Client: What chemical problem does this site on the Dictyostelium OsmC family peroxiredoxin pose?

Consultant: A binder has to cover a largely nonpolar helical surface while accommodating nearby lysines and an acidic loop. Every binding effect here, like every structure, is computed rather than measured, and reflects how a structure prediction model rates the interface.

Client: The target sequence is: MTTSCSSSAFKKGLEFGVPSLARSNKSTEYKDEEDKTNPEELVAAAHSSCFTMTLAGVLSAHNISAKEIDTKGTLTLSKNPTGFSVSSIHLNCSGKIPNLDEKKFKEYAEIAKKNCPMSKLFKDNCEITLSTNLIK

The starting minibinder, 72 residues long, is: SSMRRQILYTGLQFILLVAVIEILERYLERAEDNGDGDRADFLRRLIEKLEETAGETFIKFYDMTAEYDAAQ

It meets the target with two helices. What does V18I+E22L do?

Consultant: Predicted affinity increases. On the first helix, binder Ile18 keeps target Ala45 and Ala46 and trades Leu21 for Ser49. Binder Glu22 lay against target Asn25 and Ala45, whereas leucine only grazes Ala22, Leu42 and Ala45. Binder Phe14 also gains target Ala46. Extra hydrocarbon and less charge plausibly suit this patch, though neither mutation is isolated. This mutant becomes the parent.

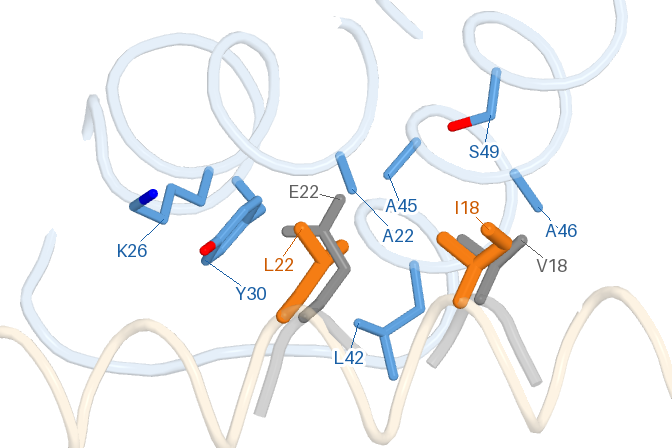
V18I+E22L near target Ala45, Ala46 and Ser49, with old side chains gray, new ones orange and target residues blue. In every panel, a dashed line is a polar contact in that particular model; some don't hold up in repeat predictions, and the text doesn't count them.

Client: What about R26T+E51Q?

Consultant: Predicted binding is essentially unchanged, so the parent stays. Binder position 26, on the first helix, loses faint contact with target Lys36 and Thr37. On the second, position 51 leaves target Val18 and Pro19 and just brushes Leu14. The pose shifts, and binder Phe14 gains target Met118 while binder Tyr62 loses target Phe10, perhaps an even trade.

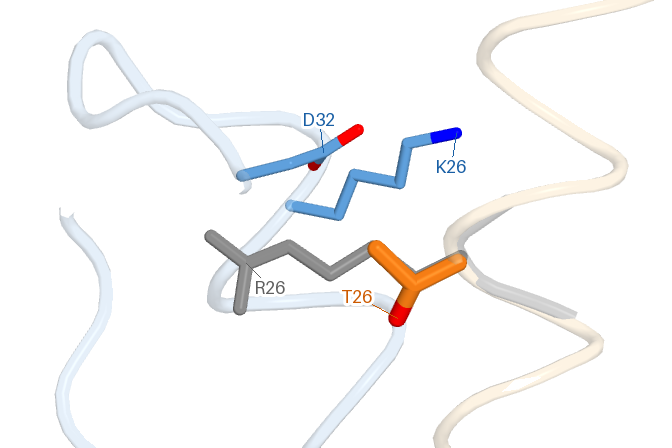
R26T near target Lys26 and Asp32, with the old binder laid onto the new pose.

Client: And L22V+F58P?

Consultant: That is a large predicted loss, with no reliable placement. Binder Phe58, in the second helix, sits against target Leu14, Cys50, Met53, Thr54 and Pro117. Proline removes that ring and a backbone hydrogen bond, probably mattering more than shortening the lightly engaged binder Leu22.

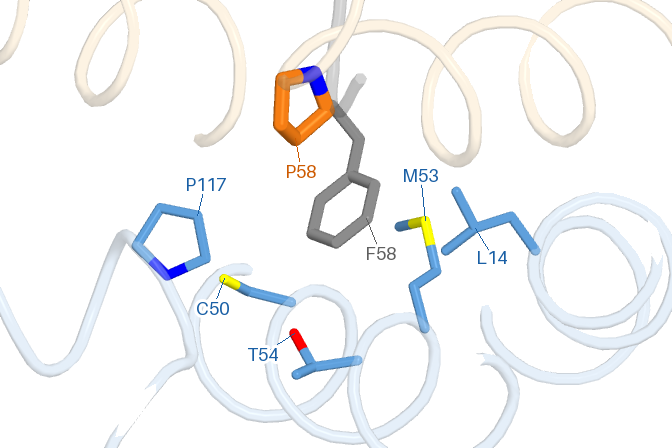
F58P laid onto the parent's pose, with target Leu14, Cys50, Met53, Thr54 and Pro117.

Client: How does I15Q+I21V fare?

Consultant: It is predicted to bind far more weakly, and its position is uncertain. In the parent's first helix, Ile15 rests on target Ala46 and Met118, while Ile21 hardly reaches target Ala22. Putting a polar amide on that nonpolar patch is the likelier cost.

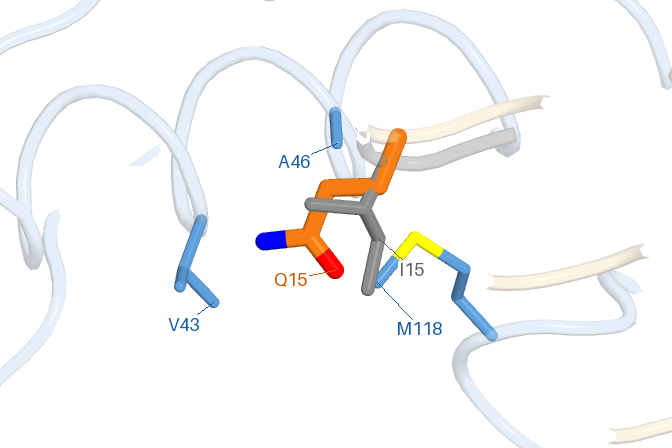
I15Q beside target Val43, Ala46 and Met118.

Client: What happens with A19G+F61M?

Consultant: Predicted affinity holds level, and the parent is kept. Binder Gly19, in the first helix, retains only a trace of alanine's contact with target Leu42. In the second, Met61 keeps target Pro117 and Met118 but loses Leu121, suggesting that a flexible nonpolar chain can replace the ring.

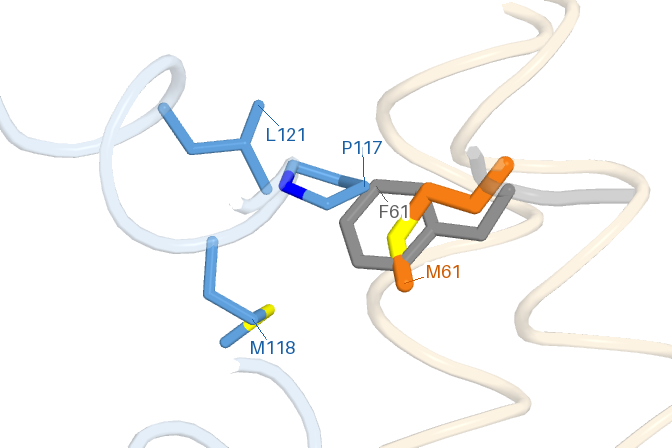
F61M beside target Pro117, Met118 and Leu121.

Client: What does A19P+F58L do?

Consultant: It is predicted to destabilize the complex severely, leaving no trustworthy pose. Proline may distort the binder's first helix next to target Leu42, and leucine may underfill the space between target Met53 and Pro117. Either could be responsible.

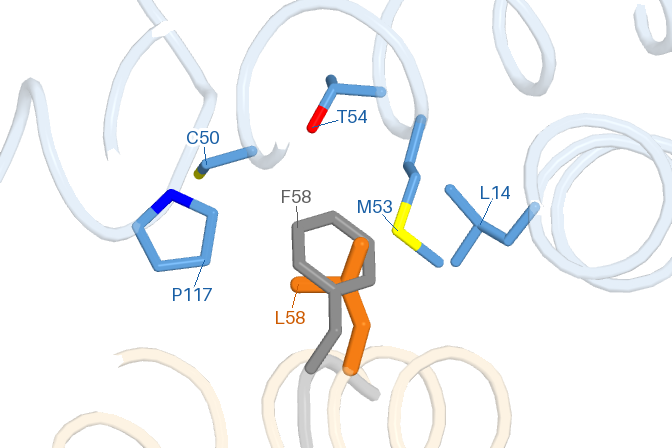
F58L among target Leu14, Cys50, Met53, Thr54 and Pro117.

Client: And A19V+F58L?

Consultant: Predicted affinity again decreases sharply, with the placement unresolved. Proline is therefore not needed for the loss. Suspicion falls on the shared removal of binder Phe58's broad ring, although valine might also crowd target Leu42.

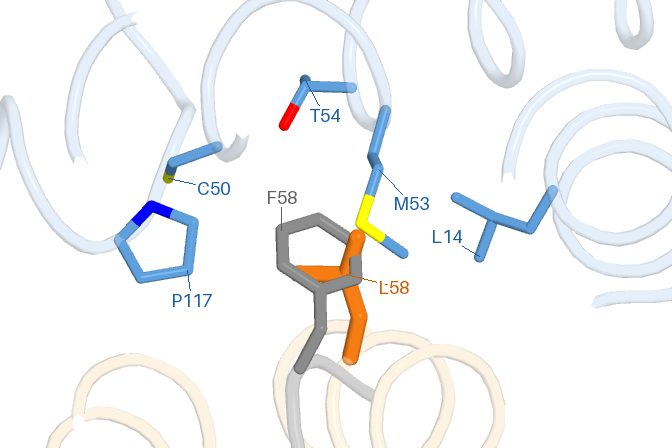
F58L with target Leu14, Cys50, Met53, Thr54 and Pro117 around it.

Client: How about R26S+I59R?

Consultant: This mutant is predicted to bind more weakly. Binder Ser26 gives up arginine's glancing contacts, and second-helix position 59 moves from target Leu14 to Phe16. The pose shifts, and binder Tyr62 loses target Phe10. Since threonine at 26 was tolerated, the likelier problem is a charged chain replacing isoleucine on a nonpolar surface.

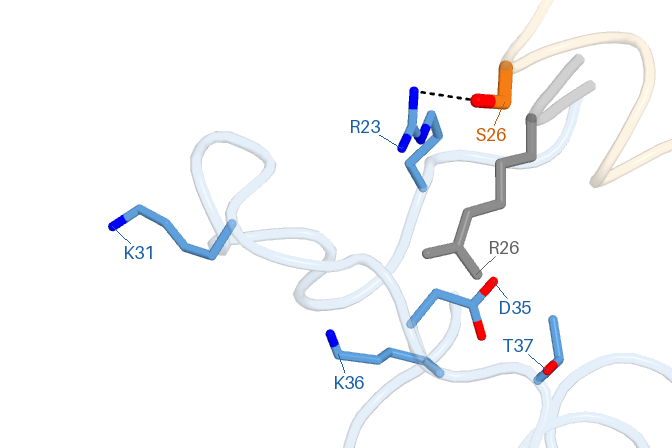
R26S near target Arg23, Lys31, Asp35, Lys36 and Thr37.

Client: What comes of R26H+E51W?

Consultant: A predicted gain, making this the new parent. Binder Trp51 keeps target Pro19 and exchanges Val18 for Met53, while binder His26 finds no lasting partner in this prediction. The large indole plausibly covers nonpolar surface better than glutamate does, though the two mutations share the result.

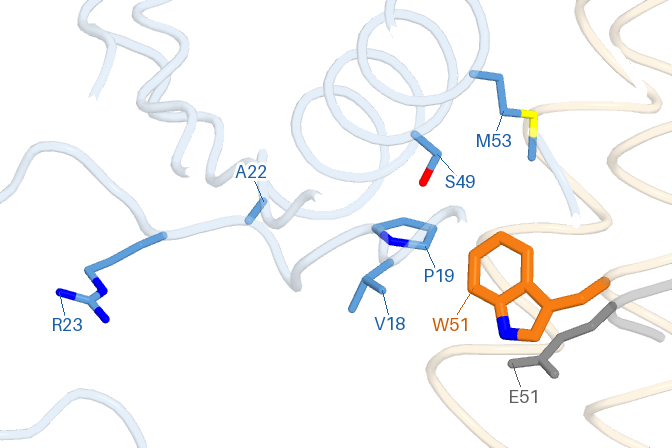
E51W near target Val18, Pro19, Ala22, Arg23, Ser49 and Met53.

Client: And E29R+N34D?

Consultant: The pair is predicted to boost binding and is carried forward. Neither first-helix position had a steady target contact. Now binder Arg29 skims target Glu29 and Tyr30, while binder Asp34 still has none. A positive charge may suit the acidic loop, but such light contacts explain little.

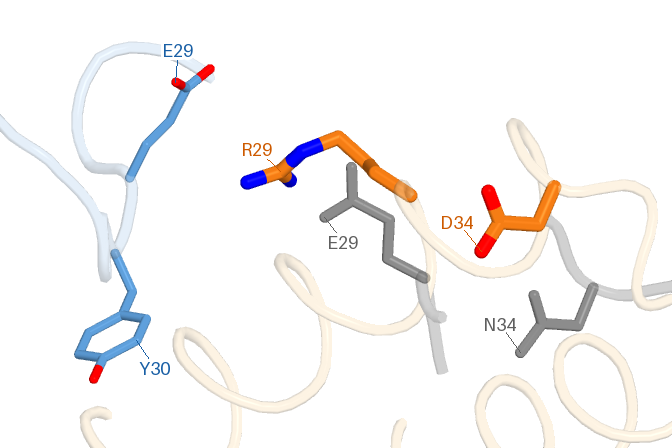
E29R+N34D with target Glu29 and Tyr30.

Client: What about F14L+D63G?

Consultant: Predicted affinity falls steeply, and no dependable pose emerges. Binder Phe14 spans target Ala46, Ser49, Cys50, Met53 and Met118, which leucine probably cannot cover as well. Glycine also removes binder Asp63's salt bridge to target Lys11 and may loosen the second helix, so both mutations are suspect.

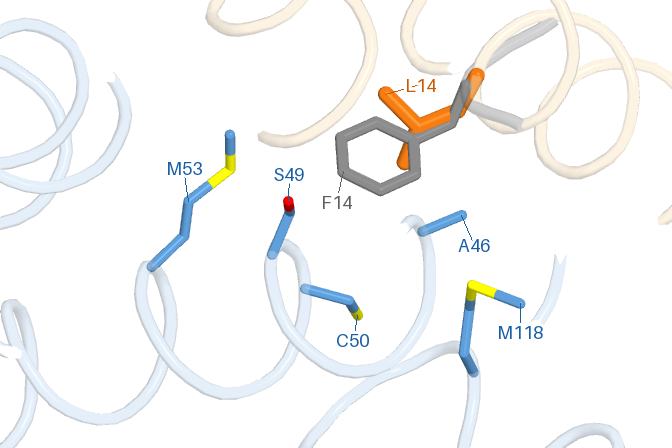
F14L laid onto the parent's pose, with target Ala46, Ser49, Cys50, Met53 and Met118.

Client: How does A19Q+R29L do?

Consultant: It is predicted to diminish binding greatly. Binder Gln19 still meets target Leu42, but Leu29 loses arginine's touch on the loop. Binder Ile15 gains target Leu42, and binder Ile18 loses target Ser49. A longer polar chain at 19 or the lost charge could matter, but these modest contact changes don't account for so large a drop.

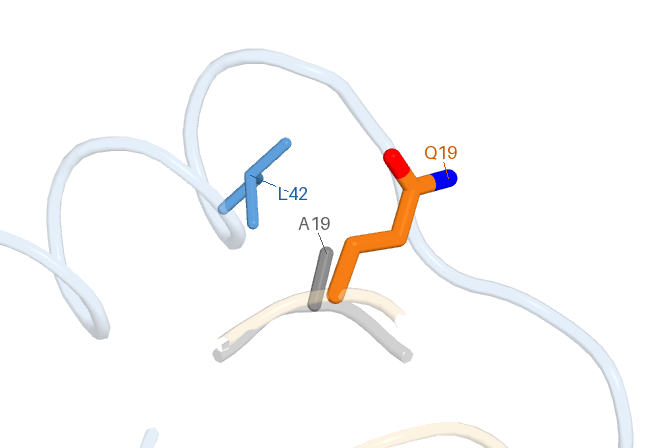
A19Q beside target Leu42.

Client: And R29K+F61L?

Consultant: There is no clear predicted change, so the parent stands. Binder Lys29 keeps the charge without a steady contact, and binder Leu61 holds target Pro117 while releasing Met118 and Leu121. As with methionine, position 61 seems to manage without an aromatic ring.

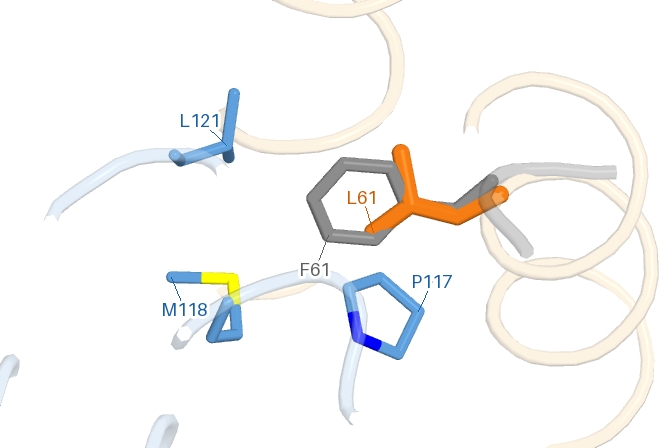
F61L near target Pro117, Met118 and Leu121.

Client: What does A19V+E48M do?

Consultant: It is predicted to bind about as tightly as the parent, which remains. Binder Val19 contacts target Leu42 as alanine did, and second-helix position 48 has no steady contact either way. Valine's tolerance here points further toward F58L in the earlier A19V+F58L loss, although the parent has since changed.

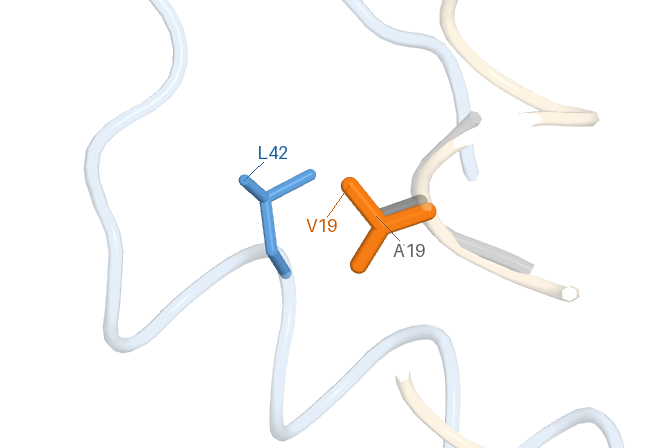
A19V beside target Leu42.

Client: What about F58L+T65V?

Consultant: The predicted loss is large, with no credible placement. Binder Thr65 lies against target Pro117, and valine is similar in size but lacks the hydroxyl. F58L is never tested alone, yet it accompanies a severe loss with each partner, suggesting that this site needs phenylalanine's broad, flat face.

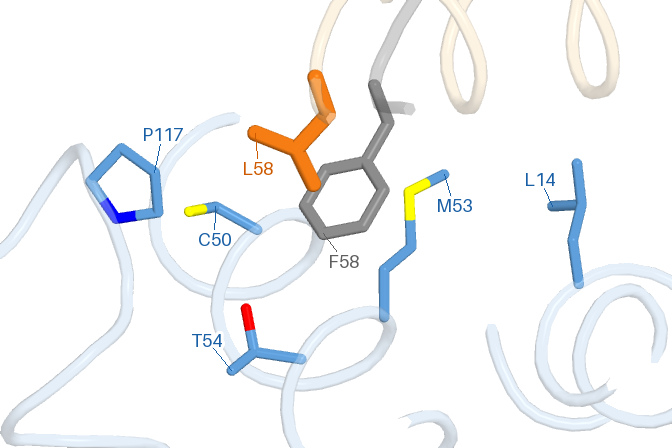
F58L amid target Leu14, Cys50, Met53, Thr54 and Pro117.

Client: And L22D+D69N?

Consultant: It is predicted to destabilize the complex strongly, leaving the pose undetermined. Binder Leu22 lightly touches target Thr28, Tyr30, Leu42 and Ala45, mostly uninviting surroundings for a carboxylate. Asparagine also removes the charge behind binder Asp69's salt bridge to target Lys120. Their separate costs are unknown.

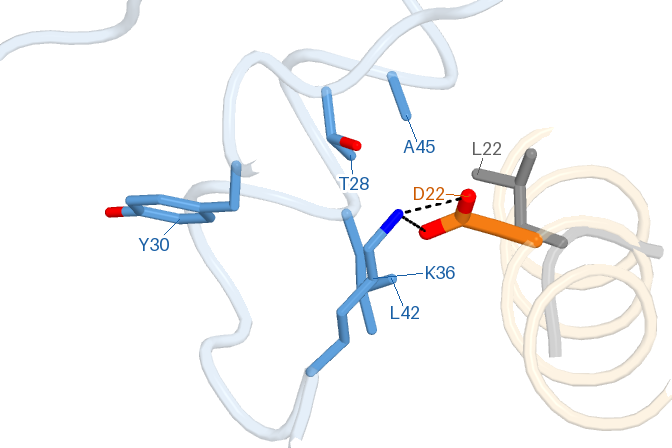
L22D near target Thr28, Tyr30, Lys36, Leu42 and Ala45.

Client: Which design comes out best overall?

Consultant: The one carrying V18I+E22L+R26H+E29R+N34D+E51W, which is predicted to bind far more tightly than the start, with a confidently modelled interface.

Its sequence is: SSMRRQILYTGLQFILLIAVILILEHYLRRAEDDGDGDRADFLRRLIEKLWETAGETFIKFYDMTAEYDAAQ

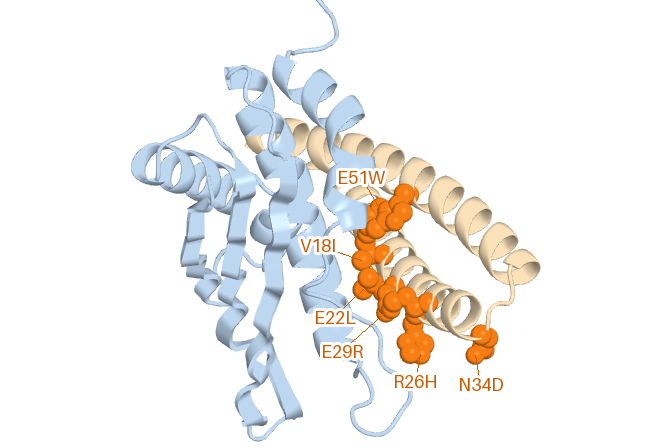
The final complex, with the target pale blue, the binder pale orange and side chains that differ from the start as orange spheres.

Client: So what does this target want from a binder?

Consultant: The predictions favor a nonpolar center, with binder Phe14 and Phe58 both meeting target Cys50 and Met53. Around them, they favor binder Ile15 and Ile18 over target Ala46, Ile59 on target Leu14, Tyr62 by target Phe10 and Pro117, and leucine at 22. Binder Trp51 covers target Ala22 and Met53 in the final model. Binder position 61 accepts several nonpolar chains, and 19 tolerates glycine, alanine or valine.

At the rim, the favored design matches charges. Binder Asp63 and Asp69 pair with target Lys11 and Lys120, and position 29 is positive near the acidic loop. In the final model, binder His26 and Tyr27 hydrogen-bond to target Asp32, and binder Arg30 forms a salt bridge with it.

Because mutations come in pairs, individual blame remains an inference, but the predictions argue against shrinking the central phenylalanines, putting proline in the helices, placing polar or charged chains at binder positions 15, 19, 22 or 59, and removing the aspartates that meet the target's lysines.